Side-chain replacements in a minibinder against a zinc-ribbon domain-containing protein

The starting design is a helical minibinder of 81 residues that lays its second helix across a helix and a neighbouring strand of its target, a zinc-ribbon domain-containing protein from Oscillospiraceae.

Target sequence: MAMNNCPRCGKQIPDAVQACPGCGYVLEEYKVTVQGRHSSAATAVAALREVCGYTPDRAAQVLNAMPEVVYTTAALEEAVHMAQLLSDAGFDVALYGKEGQVCFQRDLKD

Starting binder sequence: SSVVMRITRIIVKENEGKLSENFQAYFLFYSYQLYKKYKKQGLSDEEIEEKILEIGRDLVKKIYHGKSPEEIMAEFEKLLN

Co-folded model of the target and the binder:
């Protein structure tokens, strides 16, 4: 049985599973993460609320837990569009492919 | 936008899936930024489609001629400025 590592928690998992049994990370969809922020905490909270529809508490939780997955989709185009919105909002972003590989990463410069 | 998605699918189809997922992600990302720039300048969706498609075909040609990913990304960034 072929094995991979979960891109979220690092646990070794079977190649064919749809979700990591250790942390629940869904493996067969594209994932967009926020990796860091380049704005004030207040501005970043507002951006996550606007872009992701989060409550203030959820937005704050995400900022404290980066890198954090904030969007999942089966369509590459939708994942990239979300990454672009987050990059425009002042976040470092990464996009992970369906097998957990990094397809795209954009780090902003201060 | 649906324009950028349509352009990307055309370029991917023209190259029979030989374009890396990495290139496709970067092309989509920067094409969204170009679309916004051209919209702000007053271009129609049709005009934007023509411009971005030409850019995409040129970048793909450079990949086939051995241009590095760094060189291709730098060309994309020049277009945004």
């Amino acid at each position: 049985m072929a094995m991979n590592n979960c891109p979220r928690c690092g646990k070794q998992i079977p190649d064919a599973v749809q979700a990591c049994p250790g942390c629940g990370y869904v493996l067969e969809e594209y994932k967009v993460t926020v990796q860091g922020r380049h704005s004030s905490a207040a501005t970043a909270v507002a951006a996550l609320r606007e872009v992701c529809g989060y409550t203030p508490d959820r937005a704050a939780q995400v900022l404290n837990a980066m890198p954090e997955v904030v969007y999942t989709t089966a369509a590459l185009e939708e994942a990239v569009h979300m990454a672009q919105l987050l990059s425009d909002a002042g976040f470092d972003v990464a996009l992970y492919g369906k097998e957990g590989q990094v397809c795209f990463q954009r780090d902003l410069k201060d | 936008s649906s324009v950028v998605m349509r352009i990307t699918r055309i370029i991917v189809k023209e190259n029979e899936g030989k374009l890396s997922e990495n290139f496709q992600a970067y092309f989509l990302f920067y094409s969204y930024q170009l679309y916004k720039k051209y919209k702000k300048q007053g271009l129609s969706d049709e005009e934007i489609e023509e411009k971005i498609l030409e850019i995409g075909r040129d970048l793909v040609k450079k990949i086939y001629h051995g241009k590095s990913p760094e060189e291709i990304m730098a060309e994309f960034e020049k277009l945004l400025n």

All structures and effects described here come from computational prediction of the interface, not from measurement.

At the centre, binder Ala25, Tyr26 and Phe29 gather around target Phe104, while binder Leu28 and Tyr32 rest along the target helix. Binder Glu21 hydrogen-bonds to target Tyr30, and salt bridges join binder Arg9 to target Glu77 and binder Lys36 to target Asp88. Each mutant is made from, and compared with, the best design so far, called the parent.

1. The model says M73Q leaves the interface about as strong as before. Binder Met73, in the fourth helix, has no lasting contact, whereas glutamine hydrogen-bonds to the backbone of target Cys103. The binder shifts, gaining bonds to the target loop at Lys98 and Glu99 but losing its Arg9 salt bridge. Gains and losses may cancel, and the parent stays.

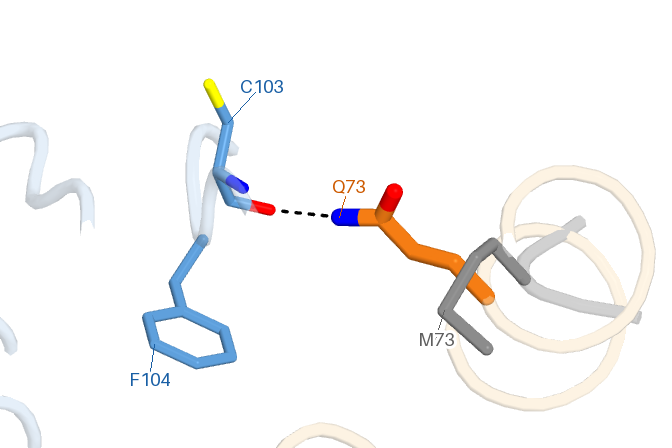
M73Q near target Cys103 and Phe104, with the old binder laid onto the new pose, the old side chain gray, the new one orange and target residues blue. Throughout, dashed lines are the polar contacts of just the one model drawn; the description keeps to bonds found in a majority of the models.

2. The binder is changed by Q33E, with no net effect predicted on binding. Gln33, in the second helix, leans against target Gln84. Glutamate adds a hydrogen bond there but lies near the negative charge of target Asp88, which may offset the benefit. The parent is retained.

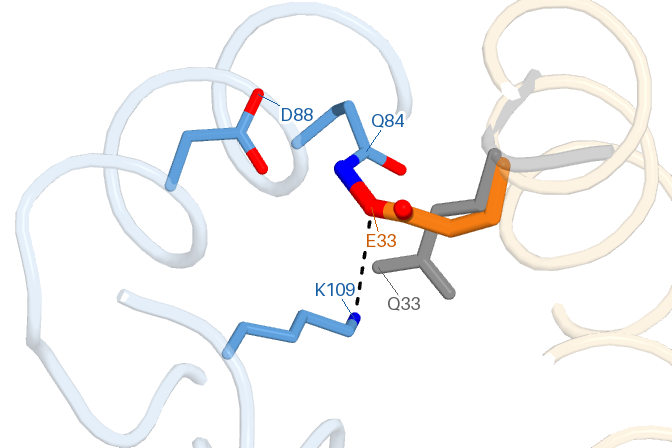
Q33E with target Gln84, Asp88 and Lys109, the old binder overlaid on the new pose.

3. Following K36Q, predicted affinity is maintained. The neutral glutamine gives up the salt bridge to target Asp88 and finds no regular partner, suggesting that this charge pair at the edge of the site contributes little. The replacement is not kept.

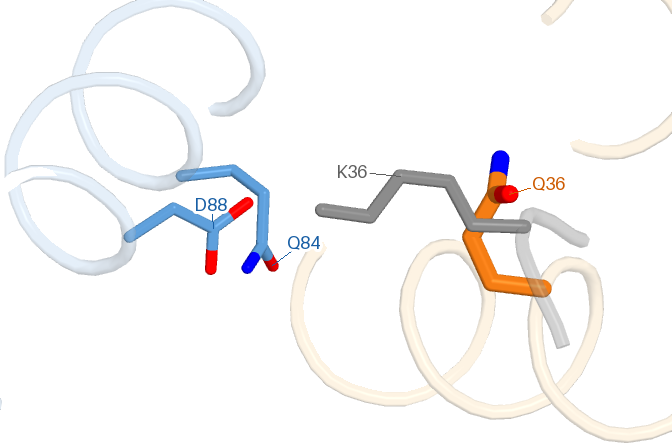
K36Q beside target Gln84 and Asp88.

4. Against the target, the M5E, M73Q mutant is predicted to perform better than the parent. Binder Gln73 now bonds to the backbone of target Gln105, which binder Tyr26 releases. Glu5, in the first helix, touches target Glu77 as methionine did, and their like charges offer no explanation for the gain. Since M73Q alone is neutral, M5E appears to matter, though perhaps only in combination. Both are carried forward.

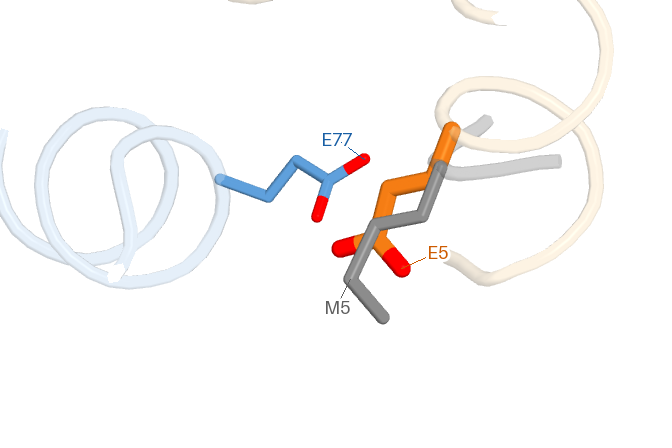
M5E beside target Glu77.

5. In the L34F mutant, modelled binding is stronger than in the parent. Neither side chain at this second-helix position keeps contact with the target, so the contacts do not explain the result. The larger ring might steady the binder's own fold. This mutant becomes the parent.

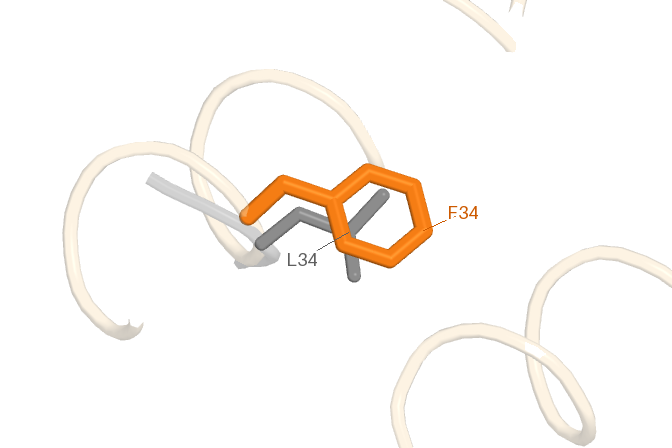
L34F, with no target residue near enough to draw.

6. If the binder acquires F29Q, the complex is expected to be far less stable. Binder Phe29 nestles among target Val80, Ala83, Gln84, Ser87, Phe104 and Arg106, bridging helix and strand. With glutamine, the model cannot place the binder reliably. A flexible polar amide probably cannot stand in for the nonpolar ring, and Phe29 stays.

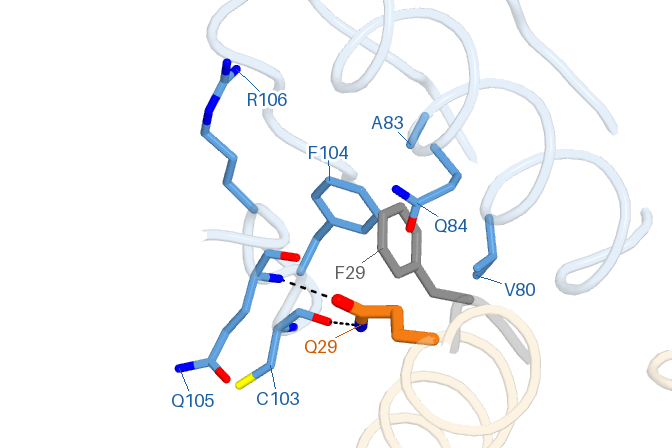
F29Q among target Val80, Ala83, Gln84, Cys103, Phe104, Gln105 and Arg106.

7. According to the model, L28Y greatly weakens the interface. Binder Leu28 fits against target Leu76, Glu77 and Val80, whereas tyrosine meets target Pro56 and Asp57 in a different binding arrangement. The original site seems unable to accommodate the longer ring and its hydroxyl. Leucine is retained.

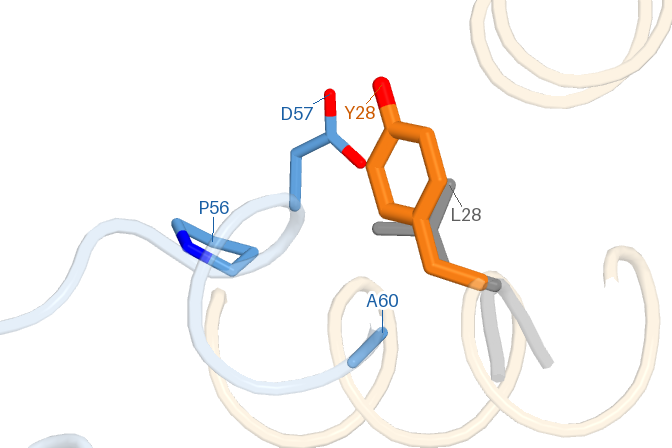
L28Y with target Pro56, Asp57 and Ala60, the old binder overlaid on the new pose.

8. Q33E is introduced into the current parent, and the predicted result is enhanced binding. Here binder Gln33 hydrogen-bonds to target Asp88, and glutamate bonds instead to target Gln84, whose amide suits a carboxylate. The same replacement is neutral in mutant 2, so its value seems to depend on the surrounding sequence. It is carried forward.

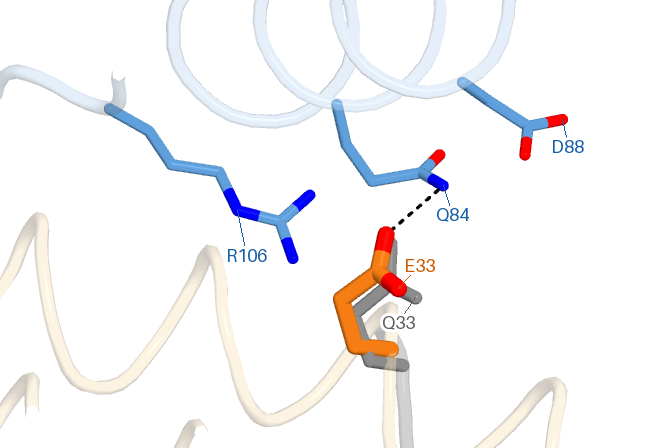
Q33E with target Gln84, Asp88 and Arg106.

9. After E5Q, E21D and E77W in the binder, computed affinity decreases sharply. Gln5 still touches target Glu77, without the like charge. Asp21 keeps the bond to target Tyr30 but lies near acidic target Glu99. The binder's own Glu77, in the fourth helix, trades a salt bridge with target Arg106 for tryptophan contacts along target Gln105 to Asp107, and binder Phe29 loses touch with that arginine. The lost bridge and new repulsion are plausible causes but cannot be separated. None is kept.

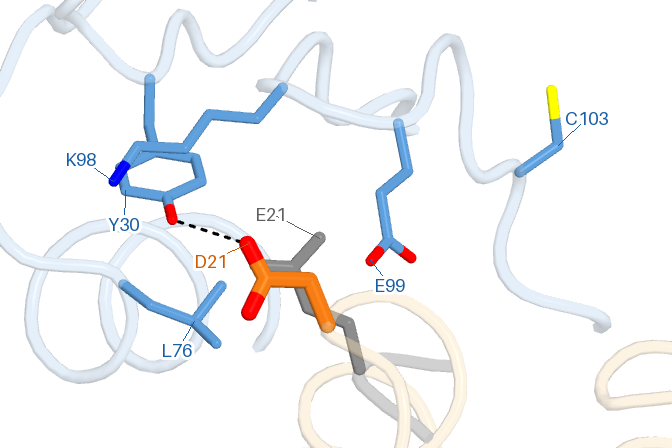
E21D with target Tyr30, Leu76, Lys98, Glu99 and Cys103.

10. The E5D mutant is predicted to perform worse against the target than the parent. The shorter acid still touches target Glu77, but the salt bridge from binder Arg9 to that residue disappears. This may contribute, although mutants 1 and 2 lose the same bridge at no net cost. Glu5 stays.

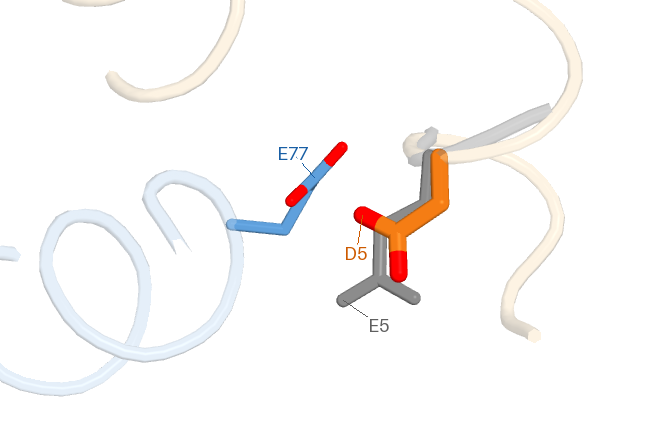
E5D beside target Glu77.

11. In the V12I, Y26I, H65N mutant, predicted binding is stronger than in the parent. Binder Ile26 preserves the contact that tyrosine made with target Phe104, so a nonaromatic hydrophobic side chain appears sufficient. Positions 12 and 65, in the first and third helices, make no sustained target contact before or after, and binder Asn22 loses its bond to the backbone of target Cys103. The contacts do not account for the gain, and no single replacement can be credited. All three are carried forward.

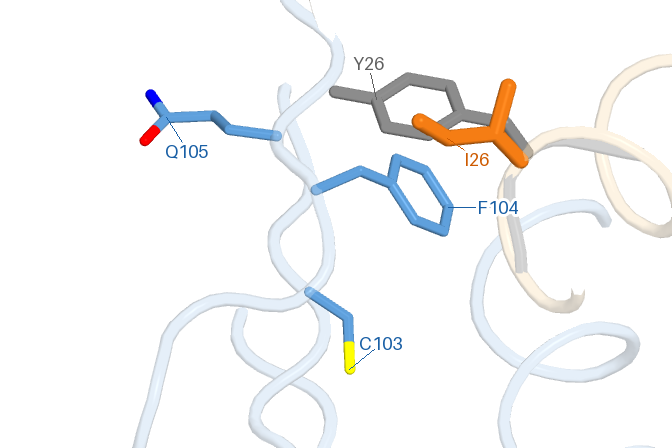
Y26I with target Cys103, Phe104 and Gln105.

12. With E70K, the complex is expected to be much less stable. Neither residue at this fourth-helix position steadily engages the target, yet binder Ile26 parts from target Phe104 and binder Phe29 from target Arg106. The charge reversal may act indirectly, disturbing the binder's helices or its approach to that arginine. The parent stands.

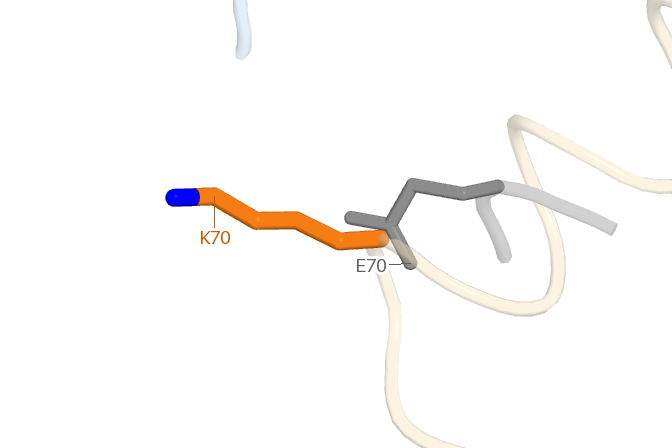
E70K, with no target residue near enough to draw.

13. The model says E21H with L28E weakens the interface. Binder His21 retains the hydrogen bond to target Tyr30 and leans on target Leu76 instead of Cys103. Binder Glu28 keeps leucine's neighbours, target Glu77 and Val80, while the Arg9 salt bridge and the contact of binder Phe29 with Val80 are lost. A carboxylate between an acid and a nonpolar group is a plausible liability, though its effect is not isolated. Both replacements are dropped.

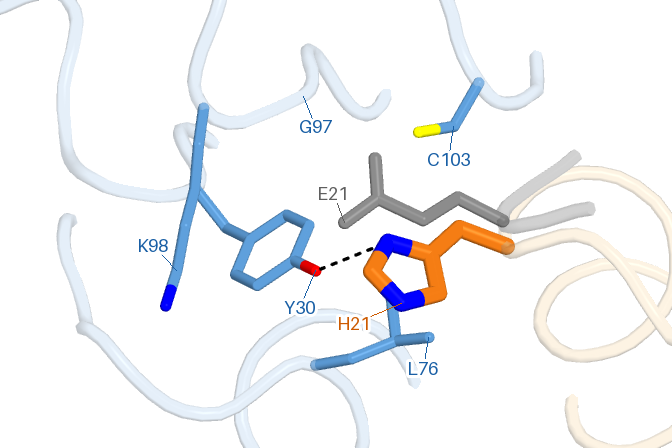
E21H with target Tyr30, Leu76, Gly97, Lys98 and Cys103.

14. The binder is changed by N22M, A25I and Y32N, and a large impairment of binding is predicted. Met22 moves from target Cys103 to Glu99 and Val102. Ile25 reaches beyond target Phe104 to Leu76, Leu95 and Val102, while Asn32 keeps target Gln84 but loses Val80 and His81. The binder shifts, breaking its Ile26 and Gln73 contacts with the target strand. Added bulk at one end of the second helix and lost bulk at the other may together unseat it. The parent is retained.

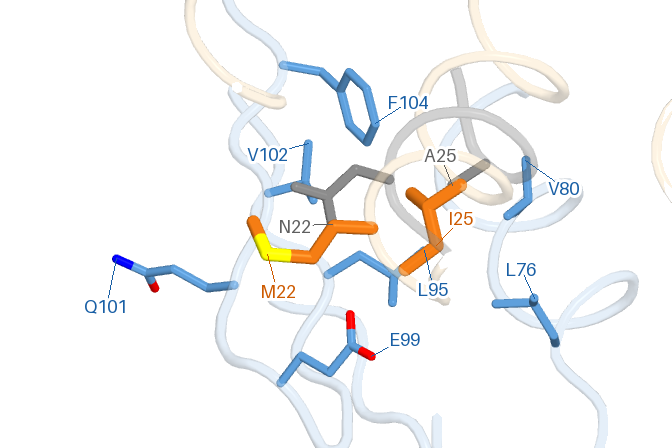
A25I and N22M with target Leu76, Val80, Leu95, Glu99, Gln101, Val102 and Phe104.

15. Following Q24Y and Y32Q, predicted affinity decreases. Binder Gln24 only grazes target Leu76, whereas tyrosine lies against it and hydrogen-bonds to target Glu77, which loses binder Glu5 and Arg9 as partners. Binder Gln32, like asparagine, gives up target Val80 and His81. This hints that the broad ring at position 32 is useful, although it is never replaced alone. Neither change is kept.

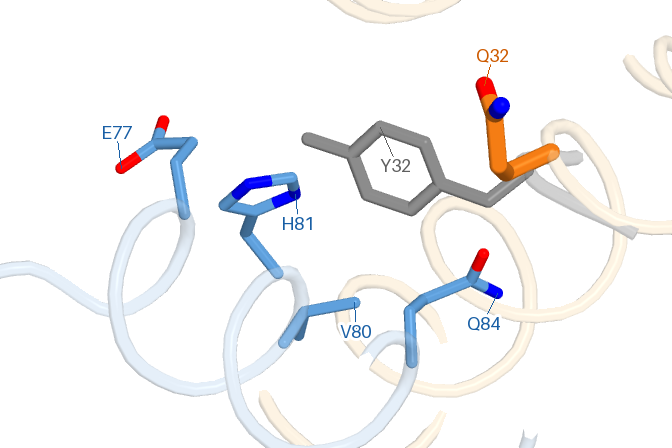
Y32Q with target Glu77, Val80, His81 and Gln84.

16. Against the target, the F29V, K36R, Q73V mutant is predicted to perform far worse than the parent. The binder docks differently: Val29 meets target Ala41, Ala60 and Leu63, Arg36 makes no bridge to target Asp88, and Val73 merely brushes target Ala42. Valine is probably too small for the phenylalanine site, and its side chain cannot supply the hydrogen bond of Gln73, but the individual costs are unknown. The parent stays.

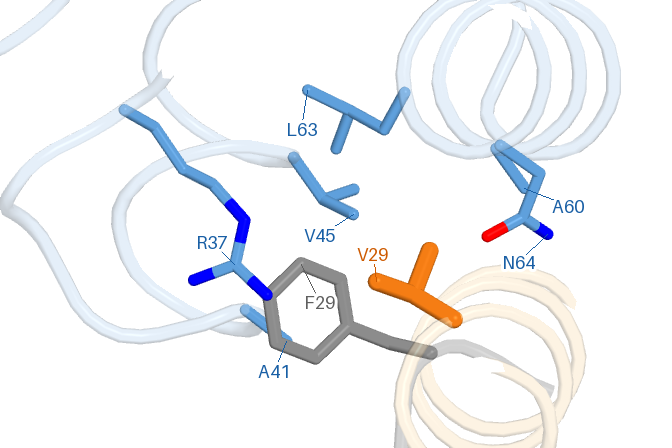
F29V with target Arg37, Ala41, Val45, Ala60, Leu63 and Asn64, the old binder overlaid on the new pose.

The best design overall is mutant 11, which carries M5E, V12I, Y26I, Q33E, L34F, H65N and M73Q. It is predicted to bind far better than the starting design, and its interface is modelled with confidence.

Final binder sequence: SSVVERITRIIIKENEGKLSENFQAIFLFYSYEFYKKYKKQGLSDEEIEEKILEIGRDLVKKIYNGKSPEEIQAEFEKLLN

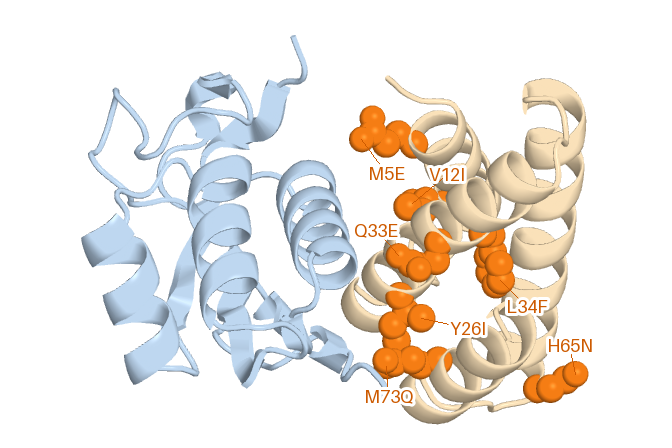
The whole final complex, with the target pale blue, the binder pale orange and side chains that differ from the start as orange spheres.

The predictions favor a binder helix with a nonpolar face against target Val80 and Phe104. The clearest preferences in the binder are phenylalanine at 29 and leucine at 28, accompanied, on less direct evidence, by a small residue at 25, a hydrophobic one at 26 and tyrosine at 32. Polar partners surround this core: binder Glu21 with target Tyr30, binder Glu33 with target Gln84 and Arg106, binder Glu77 with the same arginine, and binder Gln73 with the backbone of target Gln105. The predictions also favor binder Glu5, Phe34 and Glu70 for reasons their direct contacts do not reveal, while the Lys36 salt bridge appears dispensable in the starting design. They argue against a polar or small residue at 29, a bulky ring or probably an acid at 28, a shorter acid at 5 and lysine at 70.